User: How can a small protein grip a surface that mixes oily side chains with acidic and basic ones? The target is a DOD-type homing endonuclease domain-containing protein from Acetonema longum, and the binder is a 92-residue minibinder.

Target: MTEDWIIGFVWGIGTISDARLYIRYHDRELLQTIAETINTRSRPFSPTVGKIGLRIRLDHPFCQKLLQLGWTGRMDKSRLYPTGEIDHIEFIRGYCYTKSVVDTWKRKTRKGDVIRSPRLRIYGSQDIVYHIDQYFAKNIGTTPKKPALHTTKQGDCWVIYYLSIKEIPVLVSILELSQKSIQKQ

Starting binder: MSSSSSSSKKRLKKIEKLAKEGKYREAIKEMKKELEELAKKYGKNAKFYYKAGLFVIKQLSKNAKKDPKEFELDVKAFIDIVIHFHHHHHHH

The two are predicted to dock like this:
């Protein structure tokens, strides 16, 4: 786990609460590793109900770096792809840890058979999903995709779909997604 | 067909062993050989997997001295890409 991976993870699910970076996640060990990696004295805590929390003062050097890269503390879908110097693949790995879904969908073959095909989806603002897709196309060799706008109860979000049986396993491997709890489901 | 897959399996085991032994330069050398053989034998059919594998090698080369755990994860990603190629090629 690298600092740029953690920047990506926070870009996905981090918020500001009471002048602190607030991370909520179910995996205490992951949050503990984050705290150690960025060298904070903050430790994961268990609320009475809900996810494990980790809070870090905004004056911490890690939080200042987040803000310098253009991170907004709002829990909104208008966050832009970071500006400045980062390891892009580490950022994308951390972001996709919570902002991607690997599943299946039903489609018909030319013979009319219904089969289940693999699908990878990446969620976020239009700017984030566009930049991630362009990074894959340029550096990994995937075919460029168009972001799709999805309206939900919580508002609009953008999604990039990967539907190729060729591209999906390669992206899942490069993004290290087979190592998380997705395999449980 | 099985001879190609068998030769690839042998090299992938060597790569994994070298990575576990911390012989990063040797592991990267064998990864480059694997991609060269894929390109030579399969041509355009391996083009996407060649580029993806080369991307992982470039990341390994940049990070080889930073963290053994990160290196092993990238080696696993490389191995998976080669395995995915052989599964896709033999099924399609």
């Amino acid at each position: 786990m690298t600092e740029d991976w953690i920047i990506g993870f926070v870009w996905g699910i981090g918020t500001i609460s009471d002048a602190r970076l607030y991370i909520r996640y179910h995996d205490r060990e992951l949050l503990q590793t984050i705290a150690e990696t960025i060298n904070t004295r903050s430790r994961p805590f268990s609320p009475t109900v809900g996810k494990i929390g980790l809070r870090i003062r905004l004056d911490h050097p890690f939080c200042q770096k987040l803000l310098q890269l253009g991170w907004t503390g709002r829990m909104d879908k208008s966050r832009l792809y970071p500006t400045g110097e980062i390891d892009h693949i580490e950022f994308i790995r951390g972001y996709c840890y919570t902002k991607s879904v690997v599943d299946t969908w039903k489609r018909k073959t030319r013979k009319g058979d219904v089969i289940r095909s693999p699908r990878l989806r990446i969620y976020g603002s239009q700017d984030i999903v566009y930049h991630i897709d362009q990074y894959f196309a340029k550096n990994i060799g995937t075919t460029p995709k168009k972001p799709a706008l999805h309206t939900t109860k919580q508002g609009d979000c953008w999604v990039i779909y990967y539907l190729s049986i060729k591209e999906i396993p390669v992206l899942v491997s490069i993004l290290e997604l087979s190592q998380k709890s997705i395999q449980k489901q | 067909m099985s001879s190609s897959s068998s030769s690839s399996k042998k090299r992938l085991k060597k790569i994994e062993k070298l990575a576990k032994e911390g012989k990063y330069r040797e592991a990267i050398k064998e990864m480059k050989k694997e991609l060269e053989e894929l390109a030579k034998k399969y041509g355009k059919n391996a083009k996407f997997y060649y580029k993806a594998g080369l991307f992982v090698i470039k990341q390994l080369s940049k990070n080889a001295k930073k963290d053994p755990k990160e290196f092993e994860l990238d080696v696993k990603a490389f191995i998976d890409i080669v395995i995915h190629f052989h599964h896709h090629h033999h099924h399609h």

Reply: It has to bury the oily groups while giving nearby charges partners or access to water. Here the binder's third and fourth helices face the site. All the structures and binding effects come from computation, not measurement.

User: Each trial mutates the incumbent, the best binder so far. Binder Lys69 has no steady contact, while Glu70 hydrogen-bonds to target Met1's backbone and touches Thr2, near acidic Glu90 and Glu176. Could lysine 69 to glutamate with glutamate 70 to asparagine tighten the hold?

Reply: Yes, a tighter hold is predicted, and this becomes the incumbent. Glu69 grazes target Met1, and Asn70 hydrogen-bonds to Glu90. Relief of charge repulsion probably helps, though neither mutation is tested alone.

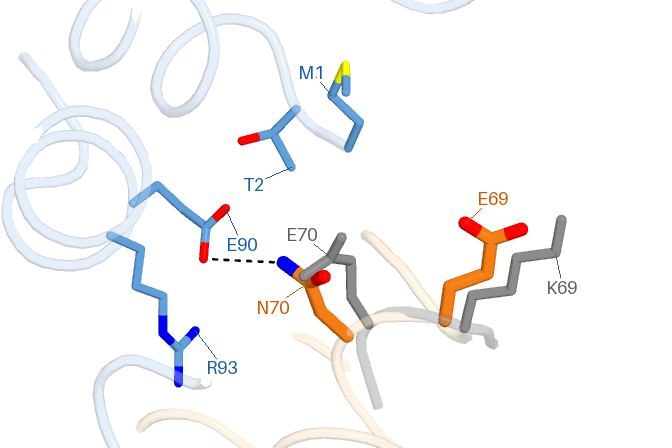
Glutamate 70 to asparagine and lysine 69 to glutamate, with old side chains gray, new ones orange, and target Met1, Thr2, Glu90 and Arg93 blue. Here and below, any dashes link polar atoms that lie close in one sampled model; the description keeps to bonds found in a majority of the models.

User: Binder Phe55 nestles among target Ile89, Tyr135, Asn139, Ile140 and Ile174, and Leu73 rests against Glu176. Would phenylalanine 55 to tryptophan with leucine 73 to valine outcompete the incumbent?

Reply: No, it is predicted to lose. Both keep the same partners, so contacts don't explain it; tryptophan may be too bulky.

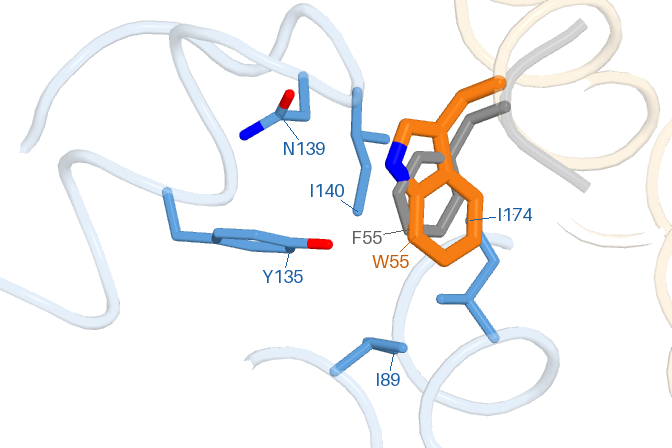
Phenylalanine 55 to tryptophan, with target Ile89, Tyr135, Asn139, Ile140 and Ile174.

User: Binder Asp67, in a loop, brushes target Met1 and Thr2. How is binding affected by aspartate 67 to alanine with leucine 73 to alanine, at the Glu176 contact?

Reply: It isn't, really, in the prediction, so the incumbent stays. Ala67 grazes target Thr2 and Ala73 grazes Glu176. Leu73 seems dispensable, which casts suspicion on the earlier tryptophan.

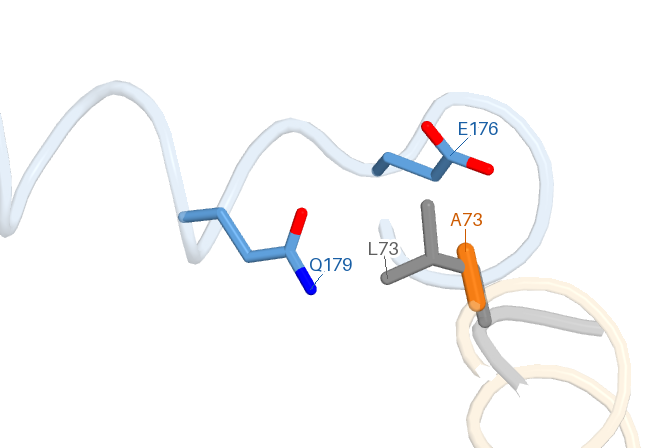
Leucine 73 to alanine, with target Glu176 and Gln179.

User: Binder Ala52 skims target Ile140, Val170 and Ile174, and Ala77 meets Ser173. Compare alanine 52 to valine plus alanine 77 to glutamine with the incumbent: which binds more tightly?

Reply: The incumbent, by a wide predicted margin. Val52 presses on target Ile140 and Val170, and Gln77 hydrogen-bonds to Ser173, but binder Tyr49, Val56 and Asn70 lose contacts. The added bulk may wedge the proteins apart.

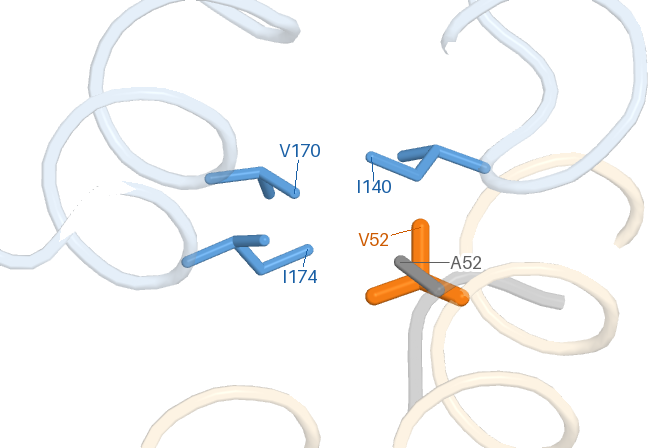
Alanine 52 to valine, with target Ile140, Val170 and Ile174.

User: Binder Lys51 hydrogen-bonds to target Lys138's backbone and lies along Ile140 and Gly141; His84 touches Pro169 and hydrogen-bonds to Ser173. How does binding shift with lysine 51 to arginine and histidine 84 to arginine?

Reply: Predicted binding shifts downward. Arg51 keeps its hydrogen bond but leaves target Ile140. Arg84 gives up Ser173, which binder Asp80 picks up. The original shapes probably fit better.

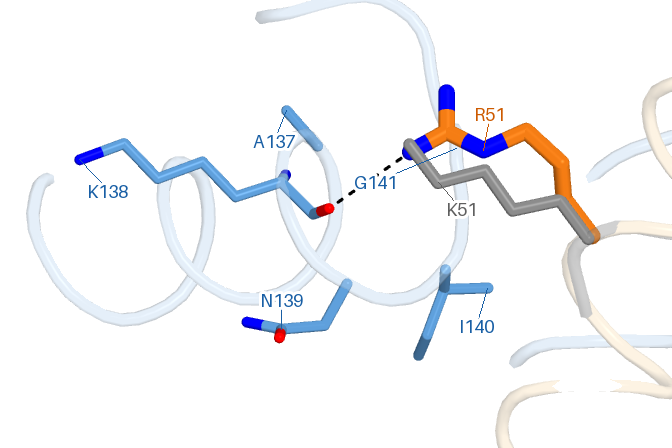
Lysine 51 to arginine, with target Lys138, Ile140 and Gly141.

User: Binder Phe48 sits among target Ile140, Gly141, Thr142, Lys166, Glu167 and Val170, and Tyr49 covers Lys166 and Val170. Could phenylalanine 48 to leucine with tyrosine 49 to phenylalanine tighten the hold?

Reply: No, the modelled hold is far looser. The binder docks differently, with Leu48 against target Glu176 and Phe49 against Pro169 and Ser173. One or both original side chains may anchor the pose.

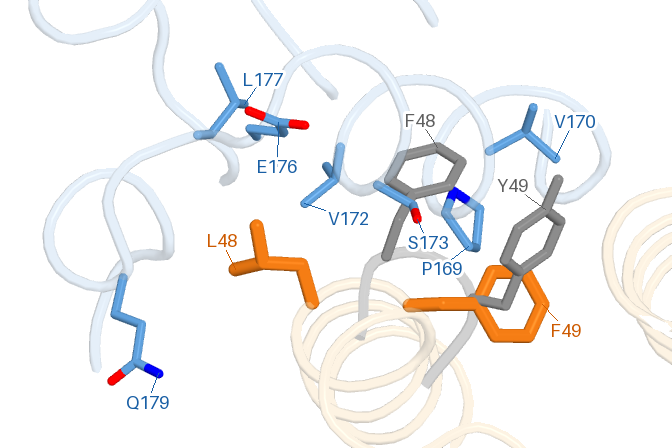
Phenylalanine 48 to leucine and tyrosine 49 to phenylalanine, with the old binder laid onto the new pose near target Pro169, Ser173 and Glu176.

User: Binder Asn70 hydrogen-bonds to target Glu90, and His88 touches Ile165. Would asparagine 70 to arginine with histidine 88 to tyrosine outcompete the incumbent?

Reply: Yes, it is predicted to, and it becomes the incumbent. Arg70 forms salt bridges with target Glu90 and Glu176, despite nearby Arg93. Tyr88 covers Ile165 and Lys166, and binder His92 settles against Ile165. Charge pairing and broader packing could both contribute.

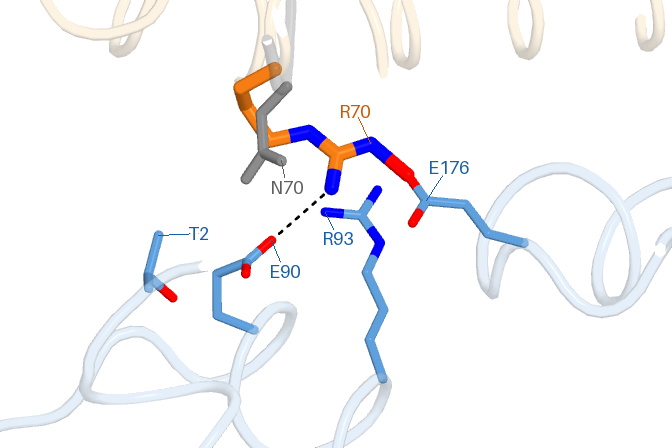
Asparagine 70 to arginine, with target Glu90, Arg93 and Glu176.

User: Binder Arg70 holds those salt bridges, and Ala77 skims target Ser173 and Ile174. How is binding affected by arginine 70 to leucine with alanine 77 to leucine?

Reply: Negatively, in the prediction. Leu70 finds no steady partner. Leu77 presses on target Ser173 and Ile174, but binder Val56 and Leu73 lose contacts, and Asp74 loses its salt bridge to target Arg93. Both lost charge and crowding are plausible causes.

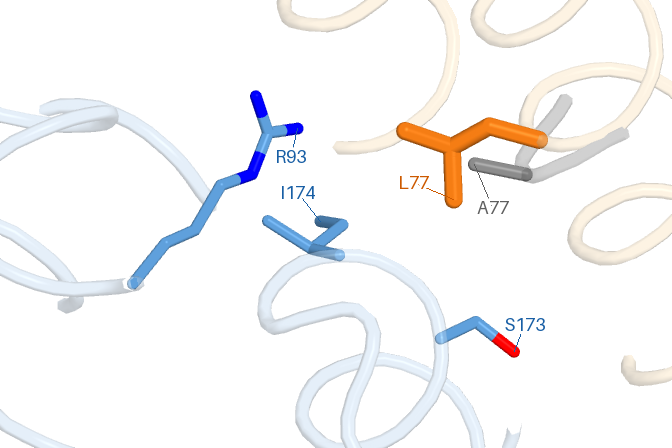
Alanine 77 to leucine, with target Arg93, Ser173 and Ile174.

User: Binder Asn63 has no steady contact. His84 touches target Pro169 and Val170, hydrogen-bonding to Pro169's backbone and Ser173. Which binds more tightly, the incumbent or asparagine 63 to tryptophan with histidine 84 to threonine?

Reply: The incumbent is predicted to. Trp63 reaches target Thr2 and Glu90, and binder Gln59 meets Ile89, but Thr84 only touches Pro169. The lost hydrogen bonds may outweigh the new packing.

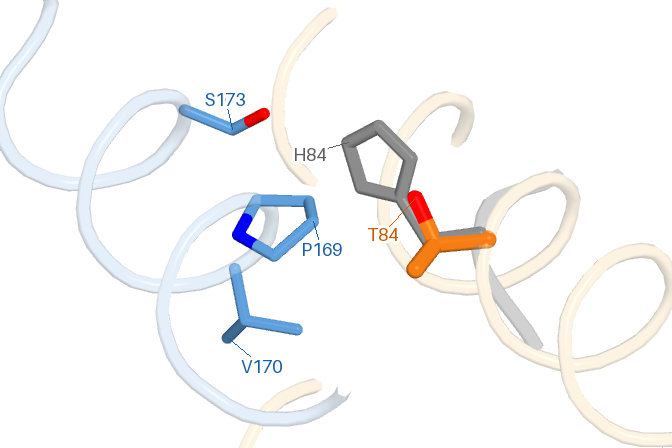
Histidine 84 to threonine, with target Pro169, Val170 and Ser173.

User: Binder Asp74 pairs with target Arg93 near Glu176, and Asp80 brushes Ser173. How does binding shift with aspartate 74 to tyrosine and aspartate 80 to asparagine?

Reply: Predicted binding falls sharply, and no reliable complex emerges. Losing the salt bridge could be responsible, but there are no trustworthy contacts to check.

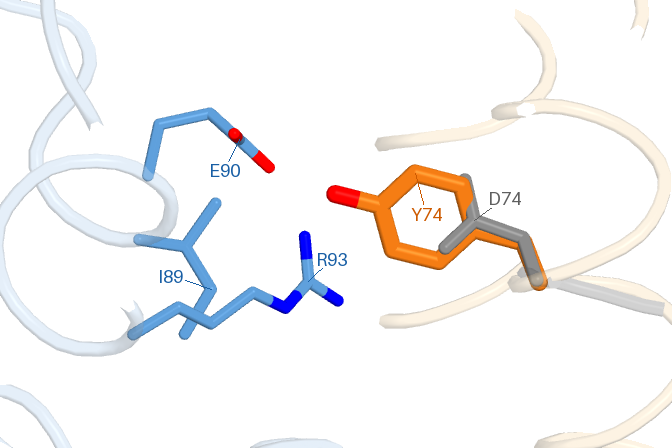
Aspartate 74 to tyrosine, laid onto the earlier pose beside target Ile89, Glu90 and Arg93.

User: Binder Lys62 forms a salt bridge with target Asp87, and the terminal His92 leans on Ile165. Could lysine 62 to tyrosine with histidine 92 to isoleucine tighten the hold?

Reply: No, a looser hold is expected. Tyr62 has no steady partner and Ile92 only grazes target Ile165, so either loss could matter.

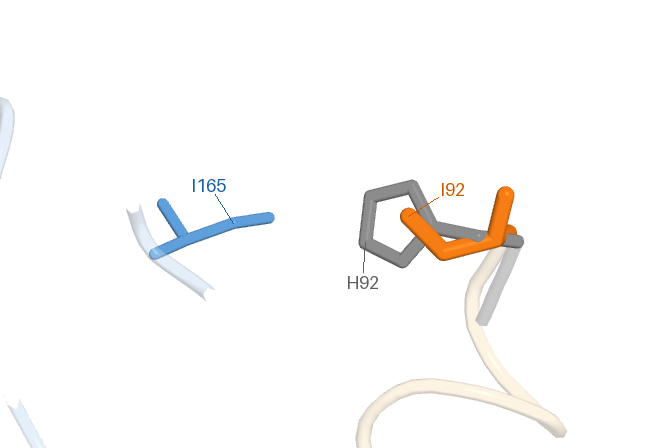
Histidine 92 to isoleucine, with target Ile165.

User: Binder Tyr49 covers target Lys166 and Val170, and Gln59 skims Asp87 and Ile89. Would tyrosine 49 to phenylalanine with glutamine 59 to glutamate outcompete the incumbent?

Reply: Plausibly not; the predictions look evenly matched, so the incumbent stays. Phe49 keeps both partners, and Glu59 sits near like-charged target Asp87. Binder His84 switches its hydrogen bonds to the backbones of target Ile165 and Lys166. Tyr49's hydroxyl seems unnecessary, implicating Leu48 in the earlier change of pose.

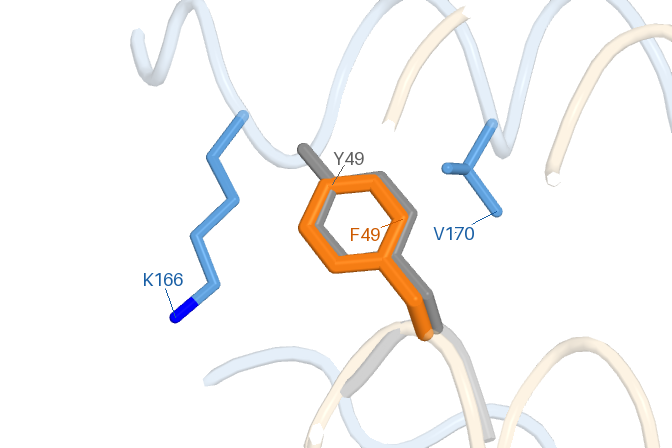
Tyrosine 49 to phenylalanine, with target Lys166 and Val170.

User: Binder Met1 has no steady contact. How is binding affected by methionine 1 to serine with tyrosine 49 to phenylalanine?

Reply: Hardly at all, as modelled. Ser1 also lacks a partner, Phe49 keeps its packing, and binder His84 makes the same switch.

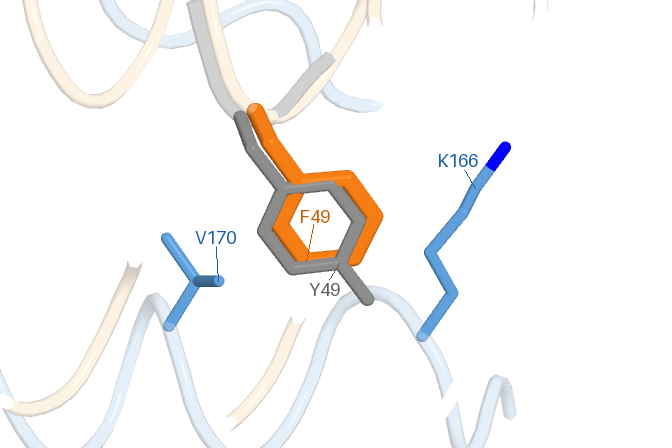
Tyrosine 49 to phenylalanine, beside target Lys166 and Val170.

User: Binder Glu37, in the second helix, has no steady contact, and Leu73 rests against target Glu176. Which binds more tightly, the incumbent or glutamate 37 to lysine with leucine 73 to glycine?

Reply: Neither; the predictions look equivalent. Lys37 finds no partner and Gly73 skims target Glu176, whose like-charge contact with binder Asp74 disappears. Again, Leu73 seems to add little.

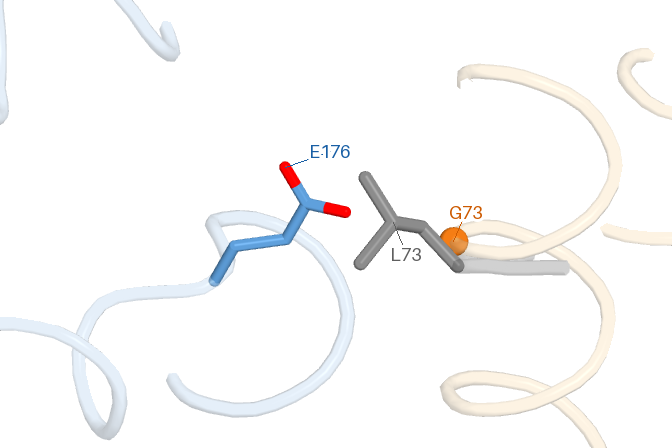
Leucine 73 to glycine, with target Glu176.

User: Binder Lys65 has no steady contact. How does binding shift with lysine 65 to glycine and tyrosine 49 to phenylalanine?

Reply: Predicted binding doesn't shift. Gly65 has no partner either, binder His84 switches as before, and Phe49 still covers target Lys166 and Val170, so the ring appears sufficient.

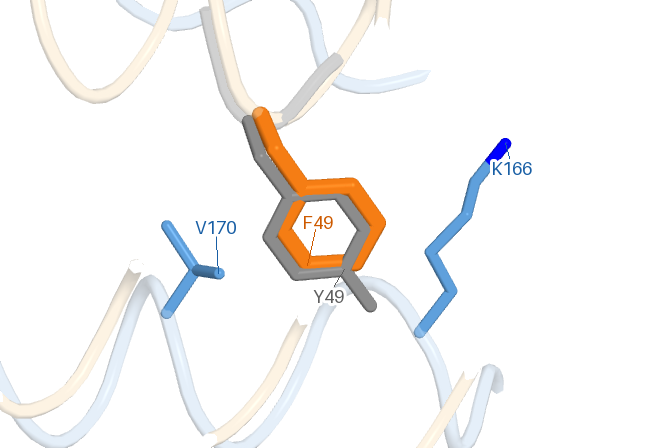
Tyrosine 49 to phenylalanine, near target Lys166 and Val170.

User: Binder Phe48 and Phe55 lie in neighboring patches that share target Ile140. Could phenylalanine 48 to glutamate with phenylalanine 55 to leucine tighten the hold?

Reply: No, the predicted hold is far looser, with no dependable pose. Removing both rings and putting a charge by oily residues probably undermines the core.

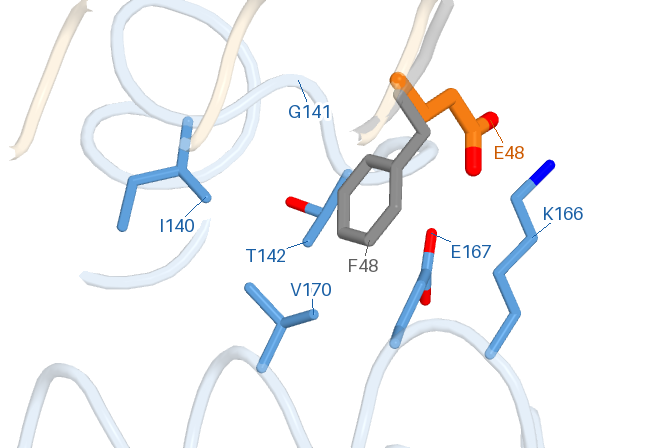
Phenylalanine 48 to glutamate, laid onto the earlier pose near target Ile140, Lys166, Glu167 and Val170.

User: Binder Lys51 hydrogen-bonds to target Lys138's backbone, and Ile81 sits against Val170 and Ile174. Would lysine 51 to leucine with isoleucine 81 to proline outcompete the incumbent?

Reply: No, it is predicted to lose badly. Leu51 only grazes target Ile140, and Pro81 trades Ile174 for Ser173. Binder His84 loses its hydrogen bonds and His92 its contact, perhaps because proline distorts the fourth helix.

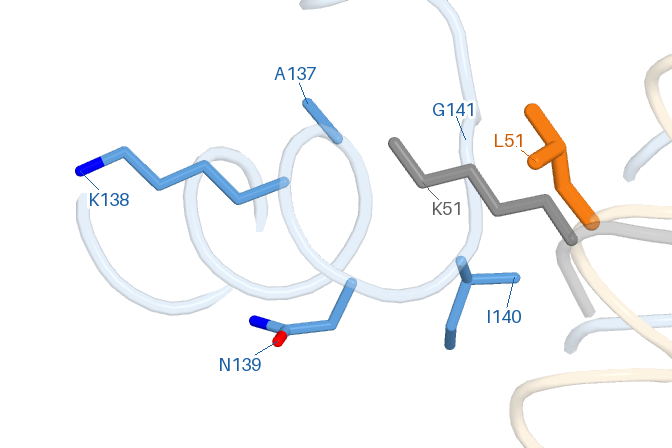
Lysine 51 to leucine, with target Lys138, Ile140 and Gly141.

User: Binder Arg25 has no steady contact, and Gln59 skims target Asp87 and Ile89. How is binding affected by arginine 25 to aspartate with glutamine 59 to glutamate?

Reply: The prediction is essentially unchanged. Asp25 has no partner, and binder Leu73 leaves target Glu176. Glu59 rests on target Ile89, possibly offsetting repulsion from Asp87.

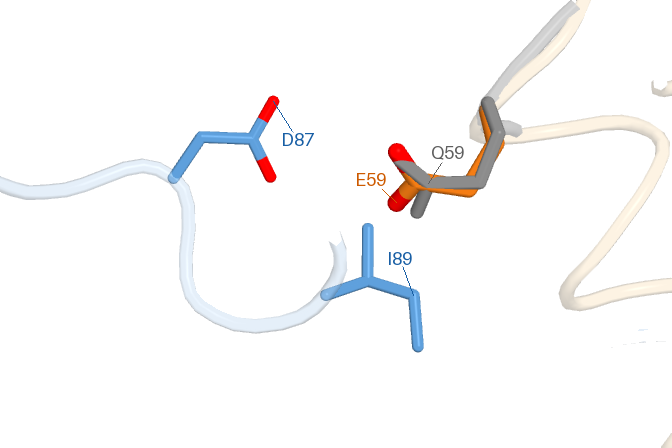
Glutamine 59 to glutamate, with target Asp87 and Ile89.

User: Which design is best overall, and what does this target want?

Reply: The incumbent carrying Glu69, Arg70 and Tyr88, which is predicted to bind far better than the start, in a confidently modelled complex.

Final binder: MSSSSSSSKKRLKKIEKLAKEGKYREAIKEMKKELEELAKKYGKNAKFYYKAGLFVIKQLSKNAKKDPERFELDVKAFIDIVIHFHHYHHHH

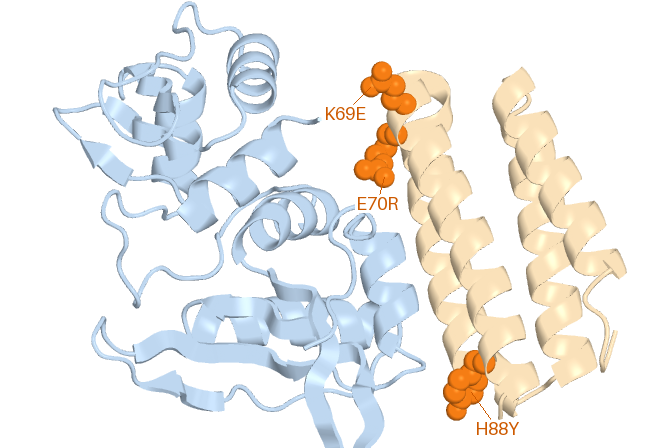
The final complex, with the target pale blue, the binder pale orange, and side chains that differ from the start as orange spheres.

Most of the evidence comes from paired mutations, so individual roles are inferred. The predictions favor phenylalanines at binder positions 48 and 55, with Ile81, over the oily patch around target Ile140, Val170 and Ile174. Either tyrosine or phenylalanine serves at binder position 49, and Tyr88 suits target Ile165 and Lys166.

Around that core, they favor complementary charges: binder Arg70 for target Glu90 and Glu176, binder Asp74 for target Arg93, and binder Lys62 for target Asp87. Binder Lys51 and His84 supply hydrogen bonds, while positions 59 and 73 look tolerant.

They argue against enlarging binder Ala52 or Ala77, replacing either core phenylalanine, placing an acid at position 70, or putting proline at position 81.